The target is a transglycosylase SLT domain-containing protein from Clostridium.

Target sequence: MKLNEINSDLIMKMGLMNNIVKKQSGDGIEFQIMLQTMLESMGKVEDDKINNKIMTTSVGEKLENLKLVLNNKESYNNKYWNSKLETSSNNKETTKVENTNKVDYSNMTDVKKEIYKSVDKYSKTYGVDKNLVLAVIKAESNFNPKCTSSVGAMGVMQLMPVTAKEEGVTDPYNIDQNIRGGVSQLRKHLKRYNGNVEMALMGYNAGDGTVQRRGVKTPSDIYKMPKETQNYVPKVLKYYREFKV

Starting minibinder: MSKEEKEKEKKIVGENLEVIYELLDKLDKKIDSSDGENKEEYEKQFDKLLDILEKYVKIFRKLL

Folding the sequences together gives this model.
């Protein structure tokens, strides 16, 4: 496979980047290592070439998502940490908030009724906040128990085959079985990360091996995670806040 | 630095960040499906790209 299909636009952009990094850090030696590492990595990932289509078709959208993660992650992380800080260090009662966790089943489809029933059961069984479980279900499948992802995640909580096997889930499209396995897994991630919801959601979406390999130790490291996970975590947290109102 | 130069550099850095994310994702898959010396080589390249990602993110943040 020839490098010239990847080559001229990407190499030019890497050369422009060399000038920027040299300007900002005073040394361009890292660029020679970077260029070599990226070219070697492109050779190792045989089924994919870095091409102009990736660099041109969604640059504006990718830049906006990067701004959300890199700049407004302070806002995202600050919401999480401020909430934690308010409950642990300053607590003031400020406003009494009525519990809005009650779910009205009277106008739901039979599928949604079944999902909510299983969520109530297994959130209690595993000691996981049911609103967090509902937020994960919405983010993973939008309450569709027949959902299958392109990588083989199955059912309402998007269990991978290996996860379904670990949890004794024999029909991952069965609502009750899927939710039992998913809530059990979510509890395991919450326990692993000492109740840190953001870290648990990274582990749930990408796997704990990926969290470890990417060197993610705190929520502020989320920029190191795959782009899917960077989008997933704030999406679930948004739904979680919405279910708690 | 002028506002125009800053926006131009931000675009270049952002485009290179996207390349690095794509390579890291593909190396994740290769590492997960490989054993032995091939896996070790993919892991070495992954670690180098992750270090580069951290540096590019710092630069991108300065340009915001």
């Amino acid at each position: 496979m020839k490098l010239n299909e990847i080559n001229s636009d990407l190499i030019m952009k890497m050369g422009l980047m060399n000038n920027i990094v040299k300007k900002q850090s005073g040394d361009g030696i890292e660029f020679q290592i970077m260029l070599q590492t990226m070219l070697e990595s492109m050779g190792k990932v045989e089924d994919d070439k870095i091409n102009n289509k990736i660099m041109t078709t969604s640059v504006g959208e990718k830049l906006e998502n990067l701004k959300l993660v890199l700049n407004n992650k302070e806002s995202y992380n600050n919401k999480y940490w401020n909430s934690k800080l308010e409950t642990s260090s300053n607590n003031k009662e400020t406003t009494k908030v009525e519990n809005t966790n009650k779910v009205d089943y009277s106008n739901m489809t039979d599928v949604k009724k079944e999902i909510y029933k299983s969520v109530d059961k297994y959130s209690k069984t595993y000691g996981v906040d049911k609103n967090l479980v509902l937020a994960v279900i919405k983010a993973e499948s939008n309450f569709n128990p027949k959902c299958t992802s392109s990588v083989g995640a199955m059912g309402v909580m998007q269990l991978m085959p290996v996860t379904a096997k670990e949890e004794g889930v024999t029909d991952p499209y069965n609502i009750d079985q899927n939710i039992r396995g998913g809530v059990s897994q979510l509890r395991k991630h919450l326990k692993r990360y000492n109740g840190n919801v953001e870290m648990a959601l990274m582990g749930y979406n990408a796997g704990d091996g990926t969290v470890q390999r990417r060197g993610v130790k705190t929520p502020s490291d989320i920029y190191k995670m795959p782009k899917e996970t960077q989008n997933y975590v704030p999406k679930v947290l948004k739904y979680y806040r919405e279910f708690k109102v | 630095m002028s506002k125009e130069e800053k926006e131009k550099e931000k675009k270049i850095v952002g485009e290179n960040l996207e390349v690095i994310y794509e390579l890291l994702d593909k190396l994740d898959k290769k590492i997960d499906s490989s054993d032995g010396e091939n896996k070790e080589e993919y892991e070495k390249q992954f670690d180098k790209l992750l270090d580069i990602l951290e540096k590019y993110v710092k630069i991108f943040r300065k340009l915001l």

All structures and outcomes here come from computational prediction of the binding interface, not from measurement.

## Round 1: Y21→Q

Binder Y21, in the first helix, lies against target L66 and K227 and hydrogen-bonds to the backbone of Y223. The predicted affinity conferred by Y21→Q trails that of the starting design, which remains the running best. Glutamine keeps the hydrogen bond but loses the packing, and binder K10 and F60 slip off target K67. The aromatic ring probably supplies a surface that a slim amide cannot.

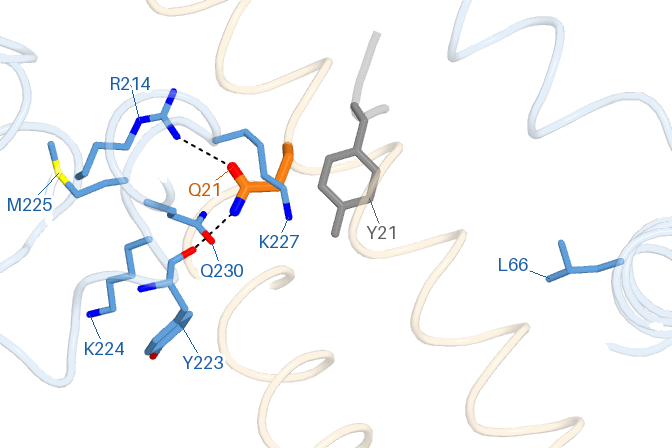
Y21→Q near target L66, Y223 and K227, with the old side chain gray, the new one orange and target residues blue. In every panel, a dashed line is a polar contact in that particular model; the text follows the consensus of the predictions, so the two can differ.

## Round 2: E41→K

Binder E41, in the second helix, only grazes target K44. For the E41→K variant, binding probably persists about unchanged, and the mutation is not kept. Lysine brushes target S41 in a shifted pose, where binder K11 gains target L63 while binder K48 loses T37 and binder K55 loses its salt bridge to E30. This position seems too peripheral for its charge to matter much.

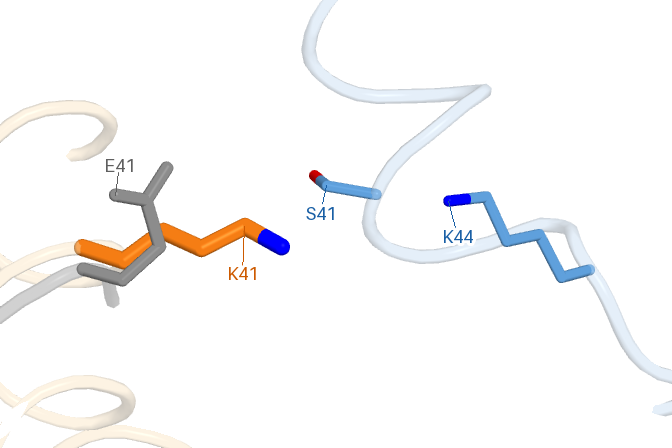
E41→K beside target S41 and K44.

## Round 3: I52→P

Binder I52 rests on target M34 from the middle of the second helix. When I52→P is applied, contact with the target should weaken, so the running best stays. Proline still reaches M34, and binder L53 gains target K224, but binder E54 loses K224 and binder K48 loses T37. Proline cannot donate a backbone hydrogen bond and likely distorts the helix, displacing its neighbors.

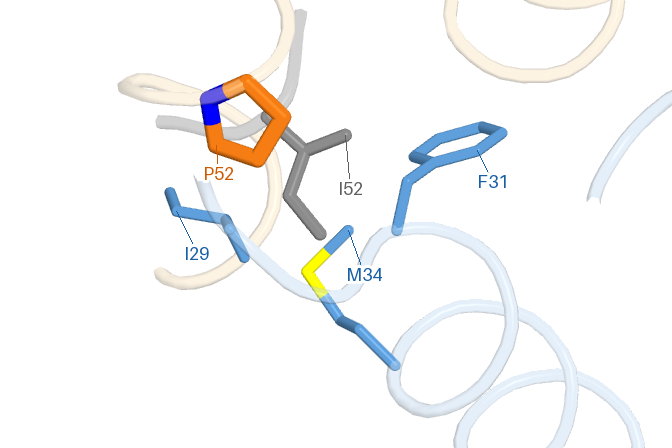
I52→P near target I29, F31 and M34.

## Round 4: E9→V

Binder E9, early in the first helix, touches target I20 and forms a salt bridge with K23. The computed affinity with E9→V roughly equals that of the running best, and E9 stays. Valine finds no lasting partner, the pose shifts, and binder I12 leaves target L16 and I20. The contacts do not explain why these losses cost so little.

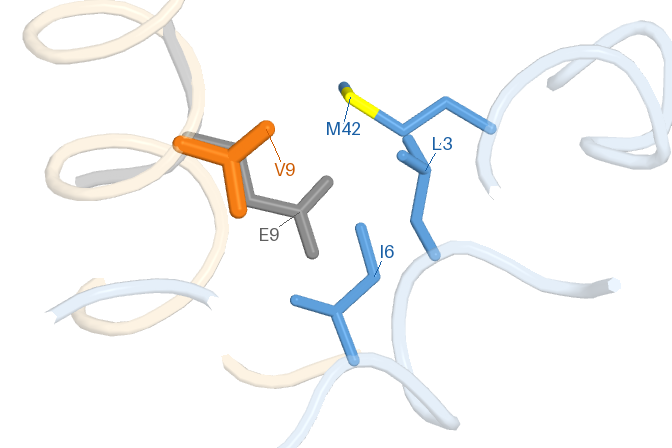
E9→V with target L3, I6 and M42, the old binder laid onto the new pose.

## Round 5: L64→I

Binder L64, the C-terminal residue, leans on target K67. For the L64→I variant, predicted binding holds about level, and the mutation is set aside. The pose shifts and isoleucine meets target N71 instead. A chain end can probably accommodate either shape of hydrophobic side chain.

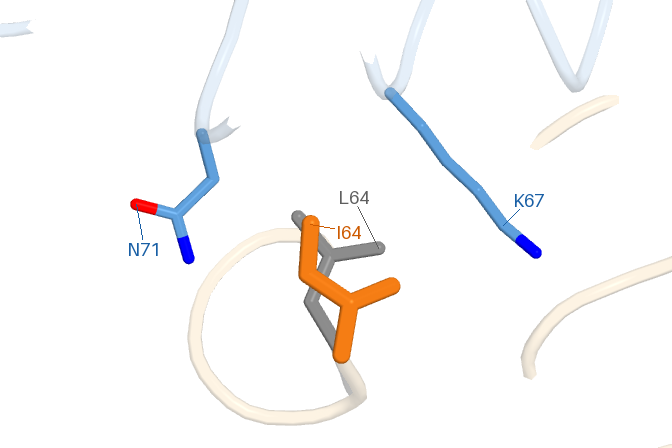
L64→I beside target K67 and N71.

## Round 6: K62→S

Binder K62, late in the second helix, makes only glancing contact with target Q24. With K62→S applied, contact with the target should stay much the same, and the running best stands. Serine has no consistent partner in the shifted pose, suggesting that the lysine contributes little here.

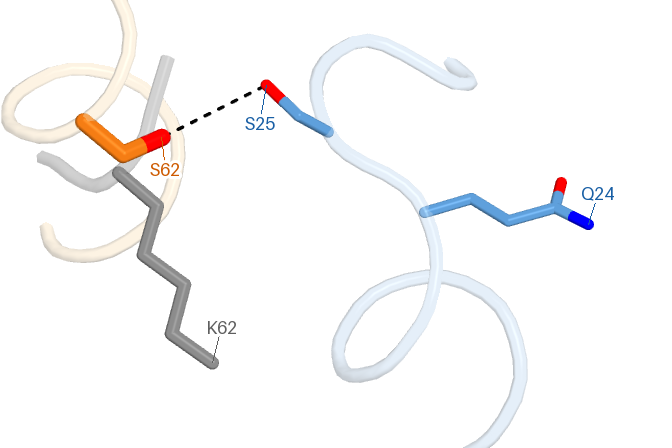
K62→S near target Q24 and S25.

## Round 7: Y56→K

Binder Y56, in the second helix, sits among target M17, V21, F31 and M34. The predicted affinity conferred by Y56→K falls far below that of the running best, and Y56 stays. The variant cannot be placed reliably on the target, so its contacts are unknown. Lysine presumably removes broad aromatic packing while bringing a charge into a hydrophobic patch.

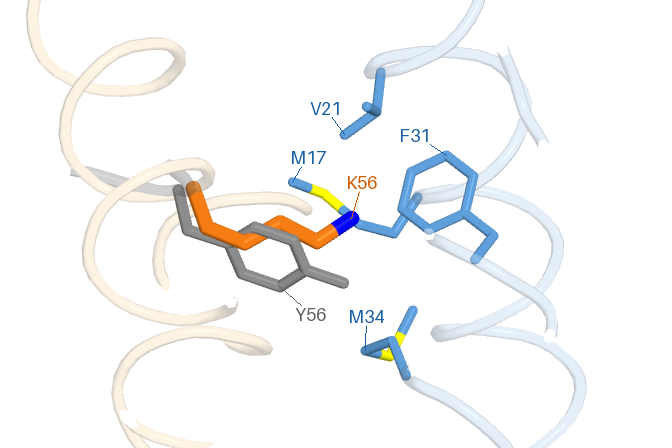
Y56→K among target M17, V21, F31 and M34, the variant laid onto the earlier design's pose.

## Round 8: I20→M

Binder I20, midway along the first helix, touches target M38. For the I20→M variant, binding probably deteriorates sharply, and the mutation is dropped. No trustworthy binding arrangement emerges. Both residues are hydrophobic, so shape may be the issue: compact, branched isoleucine could fit where the longer, more flexible methionine does not.

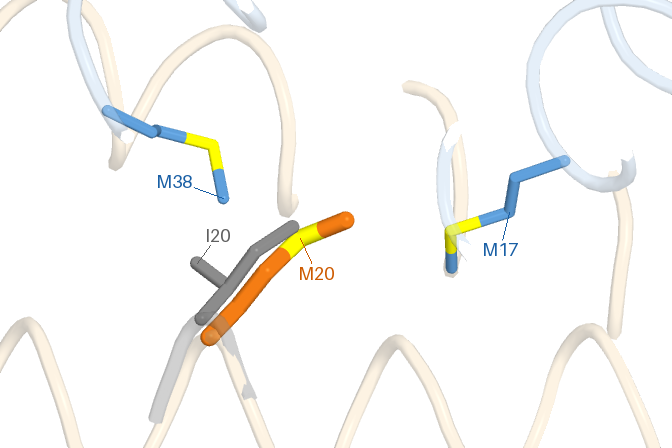
I20→M near target M17 and M38.

## Round 9: E54→K

Binder E54, in the second helix, lies against target Y223 and K224 and forms a salt bridge with the latter. When E54→K is applied, contact with the target should strengthen, and the variant becomes the running best. Lysine still lies along K224, now placing like charges close together. The contacts do not explain the gain, but the original salt bridge appears dispensable.

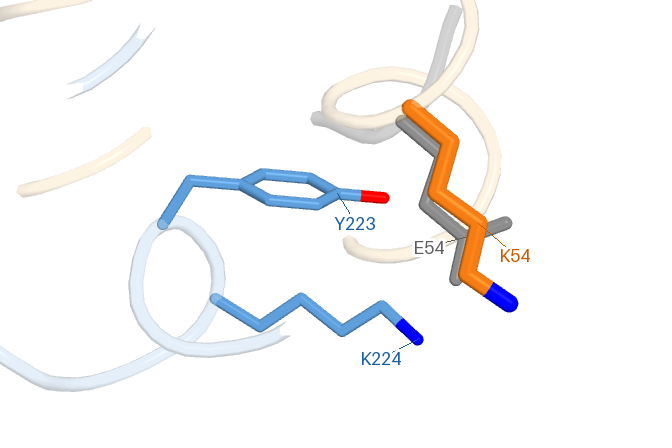
E54→K beside target Y223 and K224.

## Round 10: E18→D and F46→D

Binder E18, in the first helix, touches target K62 and pairs with K227, while binder F46, in the second, lies against target R213 and R214. The modelled affinity of this double mutant trails that of the running best by a wide margin, and neither mutation is kept.

In a shifted pose, D18 forms salt bridges with both lysines, but D46 hardly reaches R213, and binder Q45 loses its hydrogen bond to target S41. Losing the ring against the arginines is a plausible cause, though the two mutations are not separated.

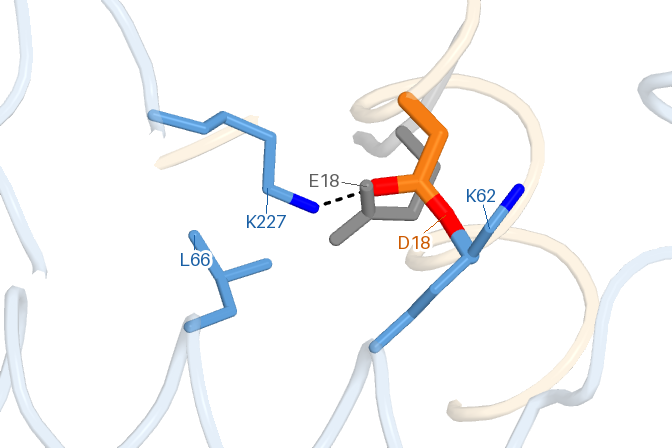
E18→D near target K62, L66 and K227.

## Round 11: D25→S and F60→G

Binder D25, in the first helix, forms a salt bridge with target R214. Binder F60, in the second, nestles among target L63, L66, K67 and L70. For the variant with D25→S and F60→G, binding probably deteriorates severely, and both are discarded. Its placement is too uncertain to show contacts. Serine removes a charge, while glycine removes a large hydrophobic group and tends to loosen helices, so either could be responsible.

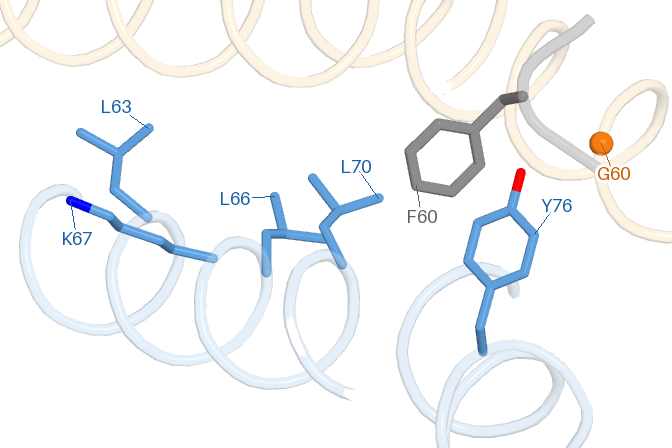
F60→G near target L63, L66, K67 and L70.

## Round 12: D25→N

Binder D25, the partner of target R214, now changes alone. When D25→N is applied, contact with the target should weaken greatly, so D25 stays. Again the prediction settles on no dependable complex. Asparagine is nearly the same size as aspartate but neutral, which points to the negative charge as the important feature. Losing that charge could also have been enough in round 11.

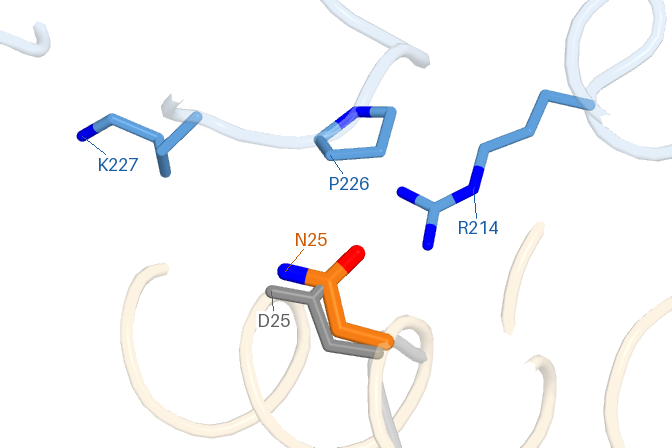
D25→N near target R214, P226 and K227, the variant laid onto the earlier design's pose.

## Round 13: E18→K and K48→R

Binder E18 touches target K62 and pairs with K227, and binder K48, in the second helix, now rests on target M34. The expected affinity with E18→K and K48→R is far below that of the running best, and both are dropped. The variant has no reliable position on the target. K48→R preserves charge, whereas E18→K puts a positive group near target lysines, making it the likelier but unproven cause.

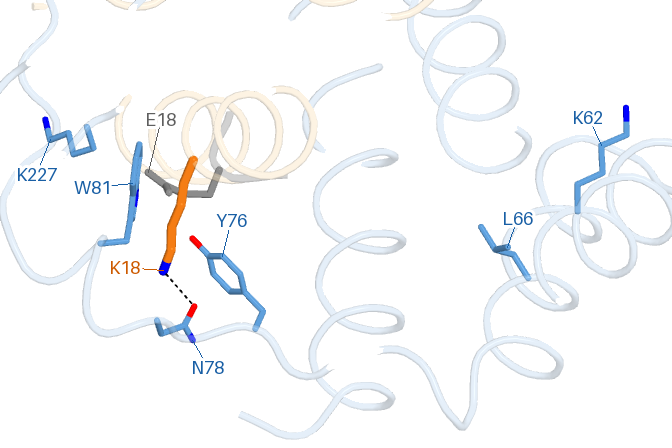
E18→K near target K62, L66 and K227.

## Round 14: L50→M

Binder L50, in the second helix, contacts target R214 in the running best. For the L50→M variant, binding probably improves, and it becomes the running best, with K54 retained. Methionine lies against target K224. Its longer, unbranched side chain may reach the hydrocarbon stem of that lysine more easily.

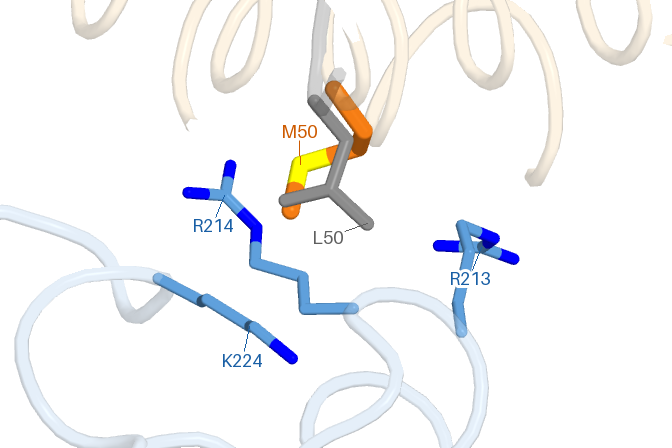
L50→M near target R213, R214 and K224.

## Round 15: K10→M and V19→Q

Both positions are in the binder's first helix. K10 lies against target K67, with their positive charges close, and V19 has no lasting target contact in the running best. When K10→M and V19→Q are applied, contact with the target should strengthen, and both join the running best.

M10 keeps the contact with K67 without the like charge, and Q19 lightly touches target L35 and L39. Binder N16 gains a hydrogen bond to target Q32, binder I20 meets L35, and binder K30 meets M42. Relieved repulsion and a better-seated helix may both help, but neither mutation can be credited alone.

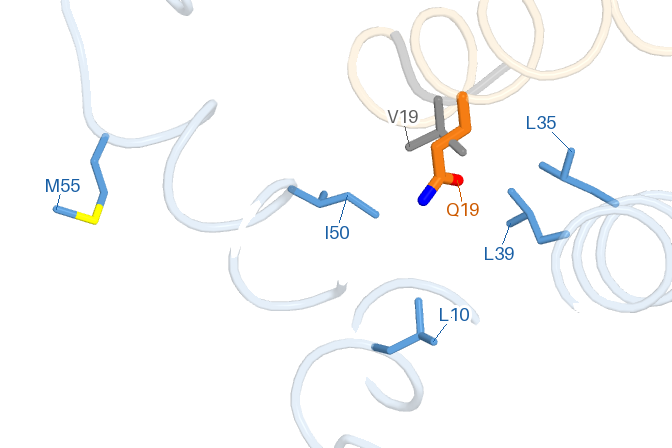
V19→Q near target L35 and L39.

## Round 16: N16→Q and I52→L

Binder N16, in the first helix, touches target M17 and hydrogen-bonds to Q32, while binder I52 rests on target F31 and M34. The predicted affinity conferred by N16→Q and I52→L about matches that of the running best, and neither is kept. Both new residues keep the old packing and add target L35, but Q16 lacks the hydrogen bond. These changes may offset each other.

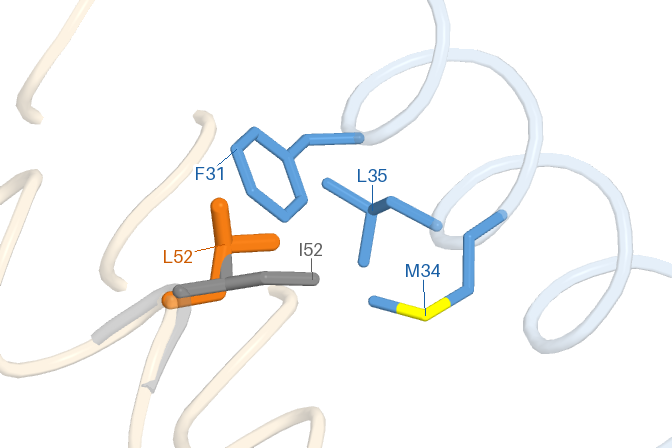
I52→L near target F31, M34 and L35.

## Round 17: D32→E

Binder D32, late in the first helix, forms a salt bridge with target R213. For the D32→E variant, binding probably remains much as it is, and D32 stays. Glutamate makes the same salt bridge, so the flexible arginine seems to accept either length of acid.

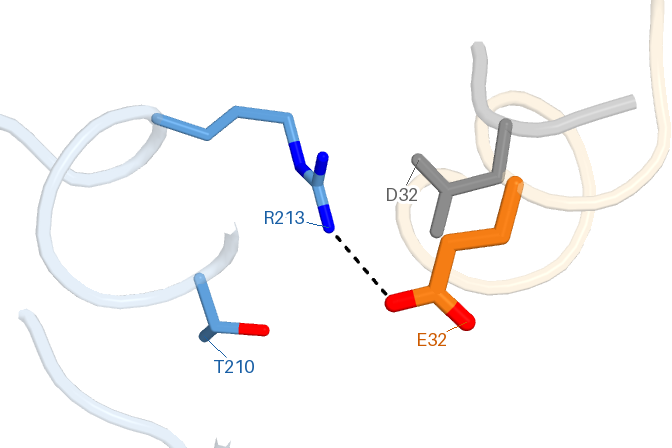
D32→E near target T210 and R213.

## Round 18: N38→D

Binder N38, near the start of the second helix, has no consistent contact with the target. When N38→D is applied, binding should persist essentially unchanged, and the mutation is not kept. Aspartate also finds no partner, probably because it is too far from the target.

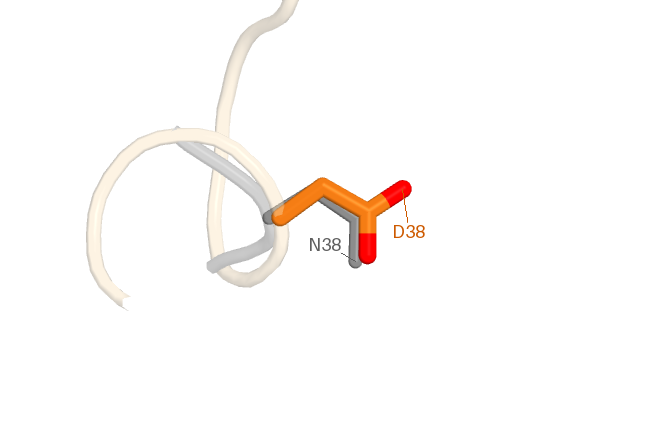
N38→D, with no target residue close enough to be drawn.

## The resulting design

The best design overall is the one from round 15, carrying K10→M, V19→Q, L50→M and E54→K. Its interface is confidently modelled, and its predicted binding is far better than that of the starting design.

Final sequence: MSKEEKEKEMKIVGENLEQIYELLDKLDKKIDSSDGENKEEYEKQFDKLMDILKKYVKIFRKLL

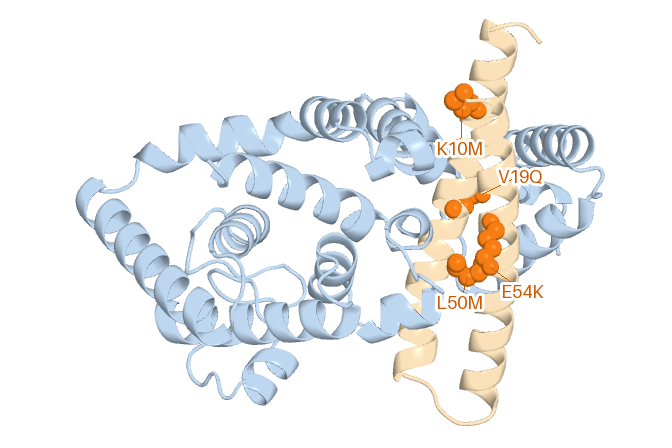
The whole final complex, with the target pale blue, the binder pale orange and side chains that differ from the start as orange spheres.

## What this target wants from a binder

The predictions favor two intact helices that present hydrophobic side chains to the target. Binder Y56 covers target M17, V21 and F31, binder I20 fits against L35, and binder Y21 combines packing on K227 with hydrogen bonds to Y223 and Q230. Binder F60 against the L63 to L70 patch and F46 against R213 and R214 also look worth keeping, though neither is tested alone.

The target's basic residues favor acids at particular binder positions, most clearly D25 opposite R214. Binder D28 and either acid at 32 also pair with the arginines, and binder E18 pairs with K227. Charge matching is not a universal guide, however: near target K224, the predictions prefer binder K54 to glutamate, and M50 to leucine. Binder M10 and Q19 are favored as a pair.

The changes to avoid are lysine at binder position 56, methionine at 20, glutamine at 21, proline at 52, a neutral residue at 25 and probably a positive charge at 18. The substitutions tried at binder positions 9, 38, 41, 62 and 64 make little predicted difference.